Designing a minibinder against an ATPase from Stutzerimonas stutzeri

A methionine, with its long, flexible, sulfur-bearing side chain, lies on a helical surface of our target, an ATPase from Stutzerimonas stutzeri. What should a binder offer such a surface? We explore that question by editing a 65-residue minibinder. All the structures and binding outcomes here come from computation, and none has been measured.

The target, possibly one domain of the full protein: MKIERFEDLIDWTRDTHRELSRCLRRSALRHEEQRAQWLLAYLADHEKALTSTIERVERHADPKALHTWVYDYVARNPVIRSQPCAMPYATMSVEEISRELFTIHNQVMDLYRSLARRAEIDGARELASDLLALESHETMRLAVQFNRVNEV

The starting binder: MTKEEFEKLLESSAEEWVEVYKKLSKKFPPHVADAFVELMIAYGKGILTAEEIVERFEEEVKKSS

Folding the sequences together gives this model.
């Protein structure tokens, strides 16, 4: 998939979270440890909710912002080439699952942070900032939940 | 900011957080807003106390002056 305009990037973001939700759900069904099963199911639900929120944001976004060229930002960020379901979540520990999810979300946050700082059009800057805020909220909620699951 | 205010932010809805982040980004330079997000994540992980977040955030604000 080629990402040239902001709408292409948002579509990629939505699809990434959607696919992640699906594979986390499948992995939850296969995992043998109860704590990991619960964490994977929780994460799957949150990725699905984030997918729906991103869809709503894109549907109501300013068309001028959506048509903004973003190719130069994509070329510098390796997360675009990552595959969301490459990890064997069904056999990973809670700690490994947590680290991978933070890695993915931090990379997506960095992507939108960079776009929000460099966008010249006010509407595009605001849209990028909104998406950064959505991703950061997900990361904050995940941090609380991972701490609770890892409670010793 | 108090511990109770930090906990309220961690429990906020996505819509509430977006509004908080917008206000933060208008008041402070981008790197300060980014630092606050990372401090909130660290708080959620249980790595930092509310007092440590305030101290580190004030340091970031001071650097931006």
């Amino acid at each position: 998939m080629k990402i040239e305009r902001f709408e292409d990037l948002i579509d990629w973001t939505r699809d990434t979270h959607r696919e992640l939700s699906r594979c986390l759900r499948r992995s939850a069904l296969r995992h043998e440890e109860q704590r990991a099963q619960w964490l994977l199911a929780y994460l799957a639900d949150h990725e699905k909710a984030l997918t729906s929120t991103i869809e709503r944001v894109e549907r109501h976004a300013d068309p001028k912002a959506l048509h903004t060229w973003v190719y130069d930002y994509v070329a510098r960020n390796p997360v675009i080439r990552s595959q969301p379901c490459a990890m064997p979540y069904a056999t990973m520990s809670v700690e490994e699952i947590s680290r991978e999810l933070f890695t993915i979300h931090n990379q997506v946050m960095d992507l939108y942070r960079s776009l929000a700082r460099r966008a010249e059009i006010d509407g595009a800057r605001e849209l990028a900032s909104d998406l950064l805020a959505l991703e950061s909220h997900e990361t904050m909620r995940l941090a609380v939940q991972f701490n609770r699951v890892n409670e010793v | 900011m108090t511990k109770e205010e930090f906990e309220k932010l961690l429990e906020s809805s996505a819509e509430e957080w977006v509004e908080v982040y917008k206000k933060l980004s208008k008041k402070f330079p981008p790197h300060v807003a980014d630092a606050f997000v990372e401090l909130m994540i660290a708080y959620g992980k249980g790595i930092l106390t509310a007092e440590e977040i305030v101290e580190r955030f004030e340091e970031e604000v001071k650097k931006s002056s």

Each mutant is made from, and compared with, the best design so far, which we call the parent sequence. Edits are always to the binder.

1. We begin with glutamate 15 to valine and glycine 44 to glutamine. The starting binder has no reliable placement on the target, so neither old residue has contacts we can assign. The mutant underperforms in silico, and we keep the starting sequence. It cannot be placed reliably either, so contacts offer no explanation.

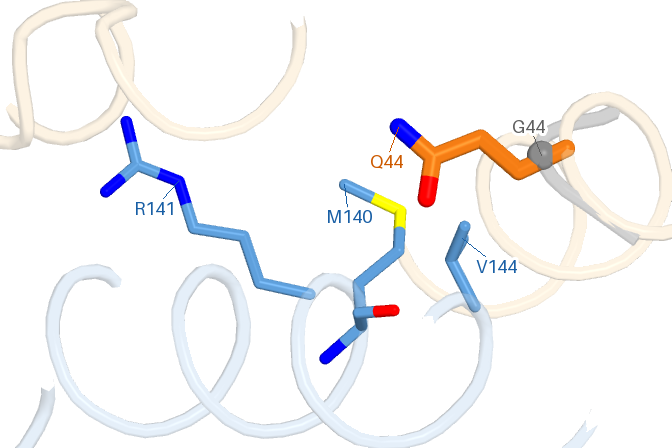
Glycine 44 to glutamine is overlaid near target Met140, Arg141 and Val144, with the old residue gray, the new one orange and the target's residues blue. In every panel, a dashed line is a polar contact in that particular model; the description keeps to bonds found in a majority of the models.

2. Next comes glutamate 11 to threonine, in the first helix, again with no old contacts to go on. The calculation strongly favors this mutant, and it becomes the parent sequence. The binder now takes a defined position, yet Thr11 makes no lasting contact with the target. The gain may be indirect, perhaps through losing a charge or reshaping the end of the helix.

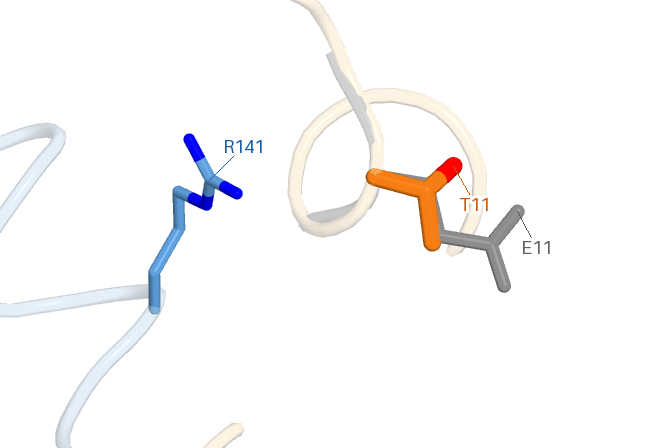
Glutamate 11 to threonine is shown with target Arg141.

3. Now take alanine 14 to proline, in the second helix, where the alanine rests against target His137. The mutant is predicted to bind more weakly and is set aside. Pro14 only grazes target Thr53, Leu134 and His137, while binder Leu9 gains a backbone hydrogen bond to that histidine. In this sequence context, the rigid ring may shift how the helix sits.

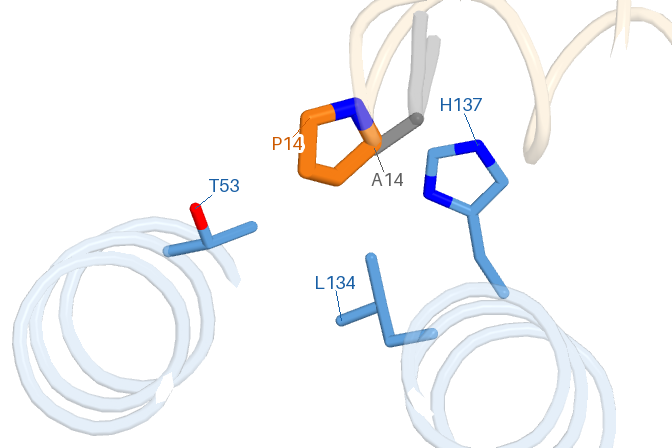
Alanine 14 to proline is shown with target Thr53, Leu134 and His137.

4. This mutant pairs leucine 10 to methionine with aspartate 34 to glutamate. Leu10, in the first helix, lies against target Met140 and Val144, and Asp34, in the third, forms a salt bridge with target Arg113. The pair is heavily disfavored by the calculation. No trustworthy binding arrangement remains. Both edits preserve chemical character, so shape or length probably matters at one position or both.

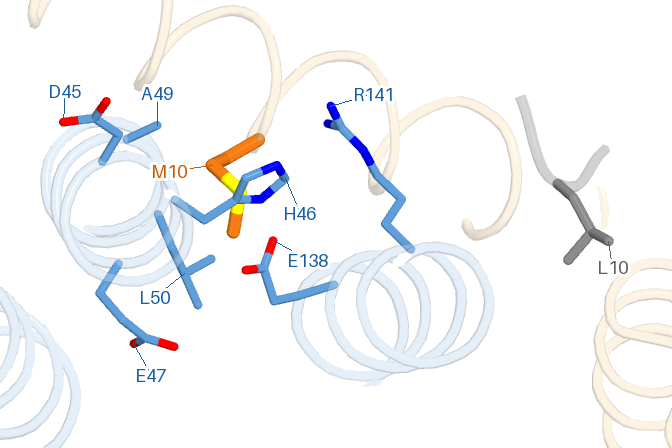
Leucine 10 to methionine appears in an overlay with target residues including His46, Leu50, Glu138 and Arg141.

5. Here we change lysine 45 to glutamate, isoleucine 47 to glutamate and lysine 62 to arginine. Lys45, in the third helix, leans on target Phe102 and Ala143, while the other two have no steady target partner. Predicted binding is much weaker, and the binder's position becomes uncertain. The charge reversal at 45 is a natural suspect, but we cannot separate it from its companions.

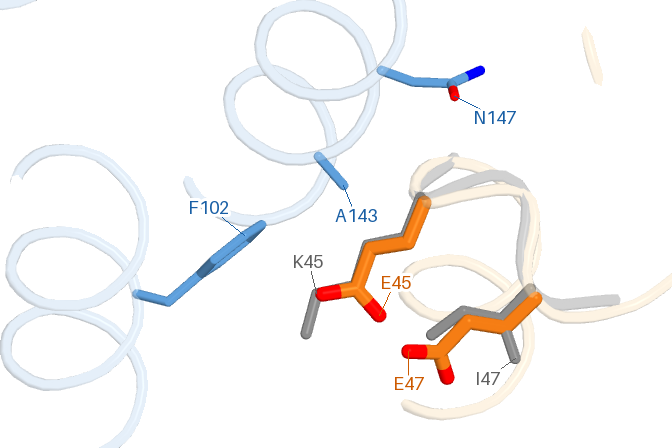
Lysine 45 to glutamate and isoleucine 47 to glutamate are shown with target Phe102, Ala143 and Asn147.

6. Consider three edits in the second helix: alanine 14 to leucine, tryptophan 17 to alanine and valine 18 to methionine. Ala14 touches target His137, and Val18 touches target Leu134. Trp17 covers target Ala133, His137 and Met140, and hydrogen bonds to the target's Ser136 and Ala133 backbone. This mutant underperforms by a wide margin in silico, with no dependable placement. Removing the large ring plausibly leaves a hollow, though the bulkier neighbors may also interfere.

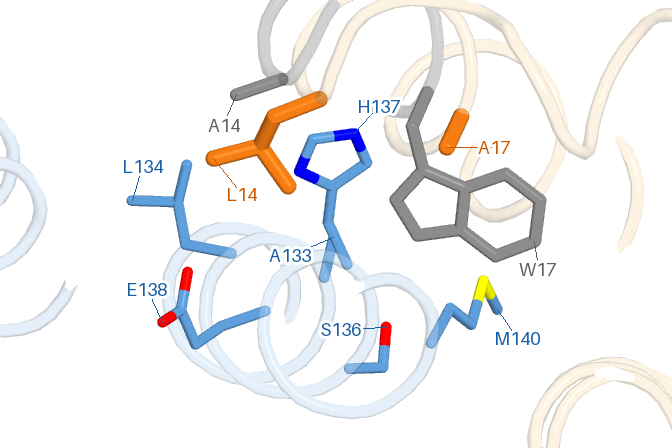
Alanine 14 to leucine and tryptophan 17 to alanine are overlaid near target Ala133, Ser136, His137 and Met140.

7. We turn to leucine 10 to alanine, serine 12 to alanine and glutamate 38 to leucine. Leu10 meets target Met140 and Val144, the loop residue Ser12 makes a backbone hydrogen bond to target His137, and Glu38 forms a salt bridge with target Arg113. The calculation strongly disfavors the mutant and finds no convincing complex. Lost nonpolar surface, an altered loop and a missing charge could each contribute.

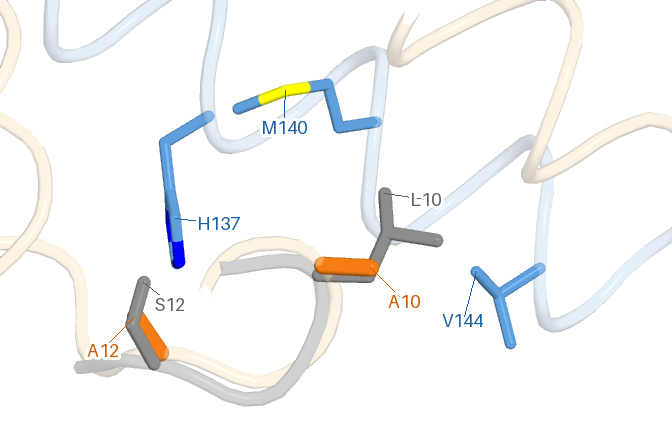
Leucine 10 to alanine and serine 12 to alanine are shown with target His137, Met140 and Val144.

8. Now we combine serine 12 to threonine, isoleucine 41 to phenylalanine and glycine 46 to alanine. Ser12 has its backbone bond to target His137, Ile41 in the third helix nestles among target Met109, Thr139 and Met140, and Gly46 brushes target Asn147 from a loop. The mutant is predicted to bind far more weakly, and its interface is unresolved. Phenylalanine may be too bulky there, or the loops may resist the added methyl groups.

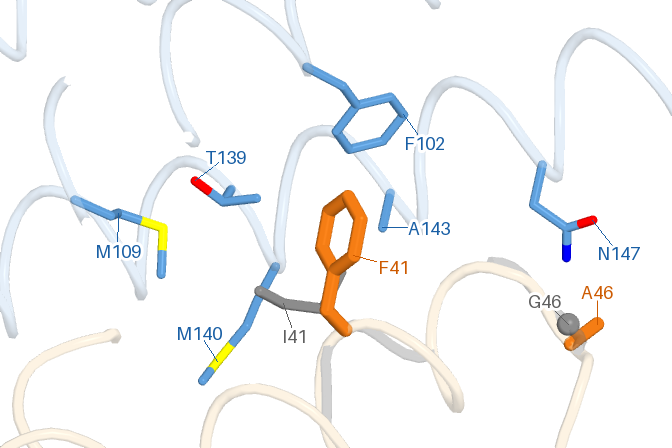
Isoleucine 41 to phenylalanine and glycine 46 to alanine are overlaid near target Met109, Thr139, Met140 and Asn147.

9. The next edits are tryptophan 17 to glutamine, lysine 22 to asparagine and methionine 40 to tyrosine. Trp17 lies across target Ala133, His137 and Met140, Lys22 forms a salt bridge with target Asp130, and Met40 presses on target Met140. In silico, the mutant falls far behind and has no settled position. It gives up a large ring, a charge and a flexible nonpolar chain together, and any of these might matter.

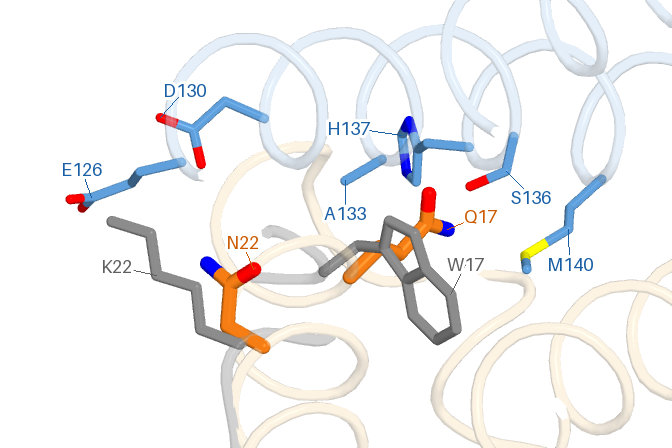
Tryptophan 17 to glutamine and lysine 22 to asparagine are overlaid near target Asp130, Ala133, His137 and Met140.

10. What about lysine 45 to leucine alone? The lysine contacts target Phe102 and Ala143, both nonpolar. The edit is strongly disfavored by the calculation, which no longer places the binder with confidence. Apparently hydrophobicity is not enough, and lysine's slender reach or its charged tip may count.

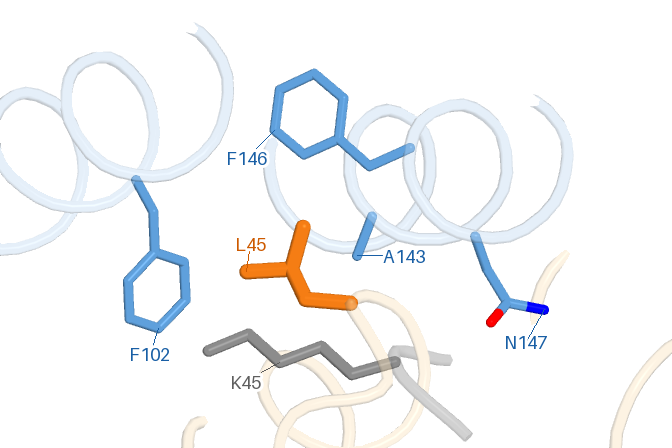
Lysine 45 to leucine is shown with target Phe102, Ala143, Phe146 and Asn147.

11. Another single edit is aspartate 34 to lysine. The aspartate lies against target Arg113 and pairs with its charge. Predicted binding weakens greatly, and no reliable complex emerges. The likely reason is that attraction becomes repulsion, although the longer side chain may also fit poorly.

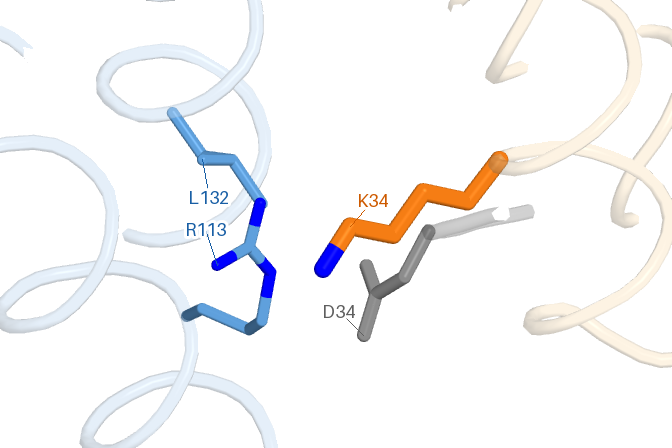
Aspartate 34 to lysine is overlaid near target Arg113 and Leu132.

12. This mutant carries leucine 10 to aspartate, lysine 22 to proline and lysine 45 to glutamate. On the target, the old residues contact Met140 and Val144, then Asp130, then Phe102 and Ala143, respectively. It underperforms severely in silico, leaving no contacts we can trust. Acids facing nonpolar surfaces and a proline within a helix are all plausible causes.

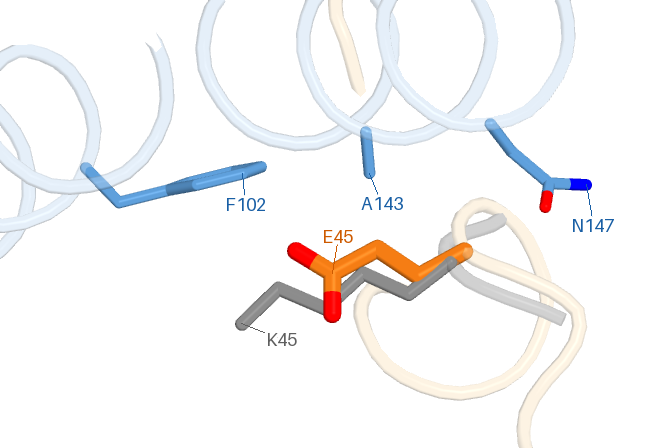
Lysine 45 to glutamate is overlaid near target Phe102, Ala143 and Asn147.

13. Suppose we change lysine 45 to arginine, keeping the positive charge on the residue that touches target Phe102 and Ala143. The mutant is predicted to bind much more weakly. Arg45 keeps those same partners, while binder Trp17 loses its hydrogen bond to target Ser136. That suggests a subtle shift in seating, but the contacts do not really explain so large a drop.

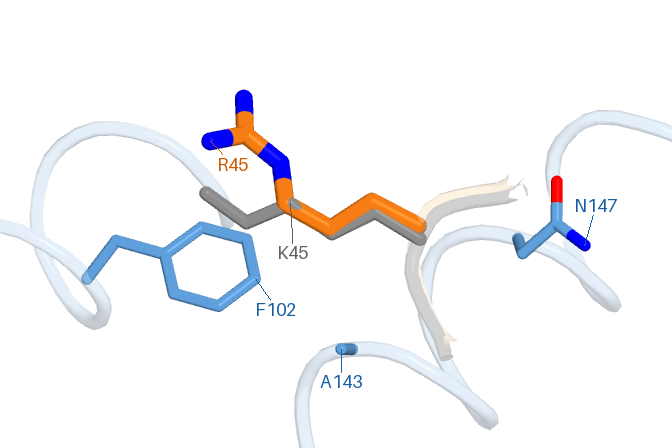
Lysine 45 to arginine is shown with target Phe102, Ala143 and Asn147.

14. With lysine 45 to tryptophan, an aromatic ring replaces the chain lying on target Phe102 and Ala143. The calculation disfavors this by a large margin, and the binding arrangement becomes uncertain. Since leucine and arginine also fare poorly, we can infer a preference for lysine's particular combination of a narrow chain and a small charged tip.

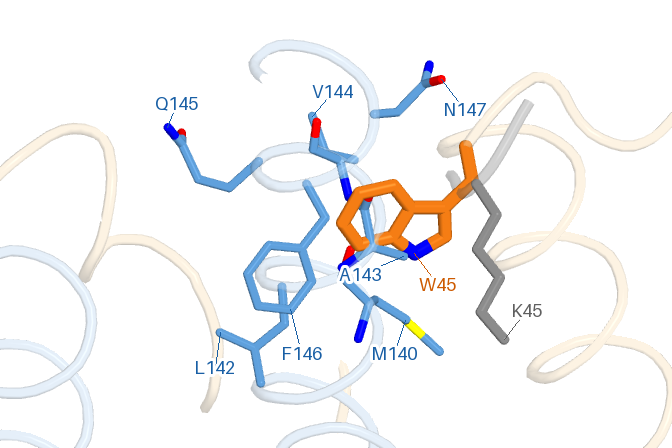
Lysine 45 to tryptophan is overlaid near target Ala143, Val144, Phe146 and Asn147.

15. Still working from the Thr11 parent sequence, we change lysine 22 to arginine and histidine 31 to aspartate. Lys22 pairs with target Asp130 from the second helix, and His31, in the third, has no persistent target contact. This mutant outperforms in silico, and both edits carry forward. Arg22 keeps the salt bridge, and Asp31 forms a new one with target Arg117. That added pairing is an appealing explanation, although neither edit is tested alone.

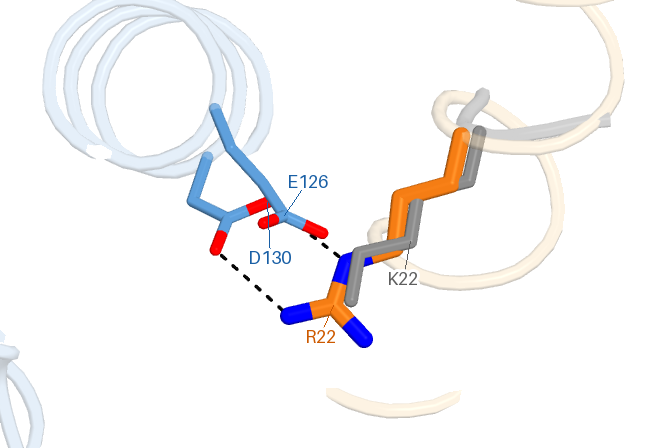
Lysine 22 to arginine is shown with target Glu126 and Asp130.

16. Next are leucine 9 to isoleucine, leucine 10 to methionine and lysine 45 to tryptophan. Leu9 skims target Met140, Leu10 rests on target Met140 and Val144 with a backbone hydrogen bond to target Arg141, and Lys45 meets target Phe102 and Ala143. Binding is predicted to be far weaker, with no credible placement. Trp45 was costly alone in the previous parent sequence and may be again, though the other edits could add to the loss.

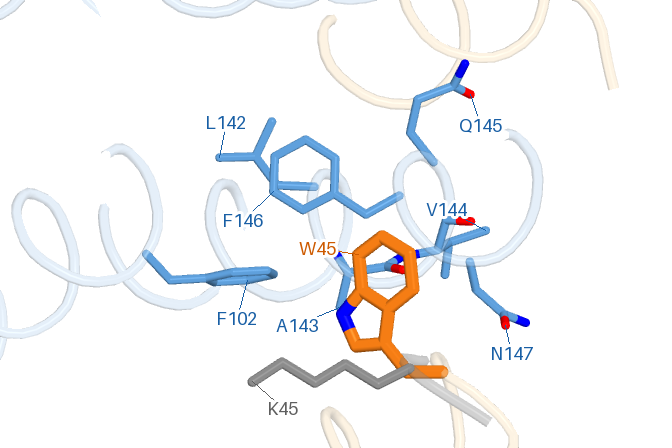
Lysine 45 to tryptophan is overlaid near target Phe102, Ala143, Val144 and Phe146.

17. Now take alanine 14 to proline, tryptophan 17 to phenylalanine and lysine 63 to arginine. Ala14 touches target His137, and Trp17 spans target Ala133, His137 and Met140, with hydrogen bonds to target Ala133 and Ser136. Lys63, in the fourth helix, has no steady target partner. The calculation favors the mutant, which becomes the parent sequence. Phe17 gives up the hydrogen bonds but fits against all of those same residues, and Pro14 sits on target His137. Binder Val18, Val37 and Ile41 pick up packing against target Ala133, Ser136 and Met109, respectively. Perhaps the smaller ring lets the helices settle and accommodates a proline that was disfavored alone, but no single edit can take the credit.

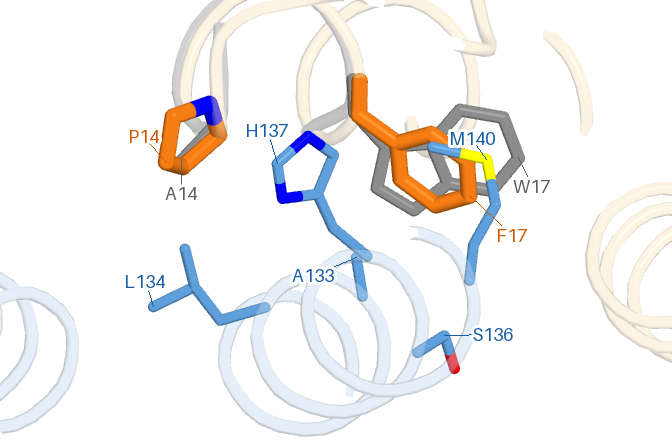
Tryptophan 17 to phenylalanine and alanine 14 to proline are shown with target Ala133, Leu134, Ser136, His137 and Met140.

18. We then change methionine 40 to glutamine, in the third helix, where the methionine rests on target Met140. The mutant greatly underperforms in silico and is not kept. Gln40 still touches target Met140 and adds a hydrogen bond to target Ser136. However, binder Leu10 loses its backbone bond to target Arg141, and binder Pro14 and Phe17 lose their packing on target His137 and Met140, respectively. A polar amide seems to disturb this nonpolar cluster more than its new bond can repay.

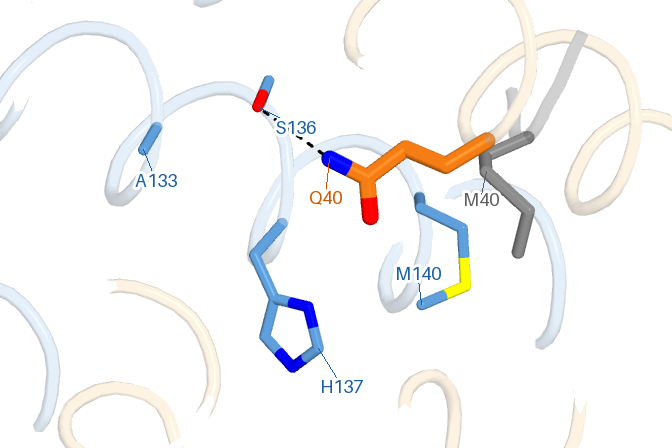
Methionine 40 to glutamine is shown with target Ala133, Ser136, His137 and Met140.

The best design overall is therefore mutant 17, which differs from the start by Thr11, Pro14, Phe17, Arg22, Asp31 and Arg63. It is predicted to bind far more tightly than the starting binder, through a confidently modelled interface.

Its sequence: MTKEEFEKLLTSSPEEFVEVYRKLSKKFPPDVADAFVELMIAYGKGILTAEEIVERFEEEVKRSS

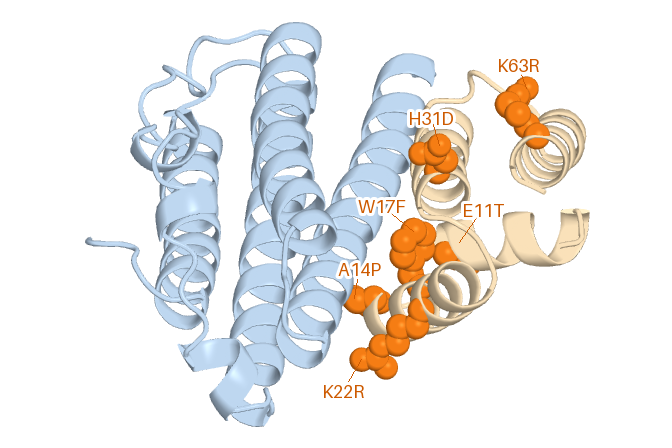
The whole final complex is shown with the target pale blue, the binder pale orange and the side chains that differ from the start as orange spheres.

So what does this target want? The predictions favor a nonpolar cluster around our opening methionine, target Met140, made from binder Leu10, Phe17, Met40 and Ile41. Position 17 appears to need an aromatic ring, though not tryptophan's hydrogen bonds. Binder Pro14, Val18, Tyr21 and Val37 extend the packing along the target helix from Ser129 to His137, and binder Ser12 and Gly44 make backbone hydrogen bonds to target His137 and Val144. Threonine is preferred to glutamate at binder position 11, even without a steady contact.

Around that core, the predictions favor complementary charges: binder Glu15 facing target Arg56, binder Arg22 facing target Asp130, and binder Asp31 and Asp34 facing the target's Arg113 and Arg117 patch. At binder position 45, beside target Phe102 and Ala143, they favor lysine over every replacement tried.

The calculations argue against a positive charge at binder position 34, a polar amide at 40, and proline at 14 as a lone edit. Less certainly, because those edits come in combinations, they also argue against removing the ring at 17 or reshaping the binder's Leu10 and Ile41.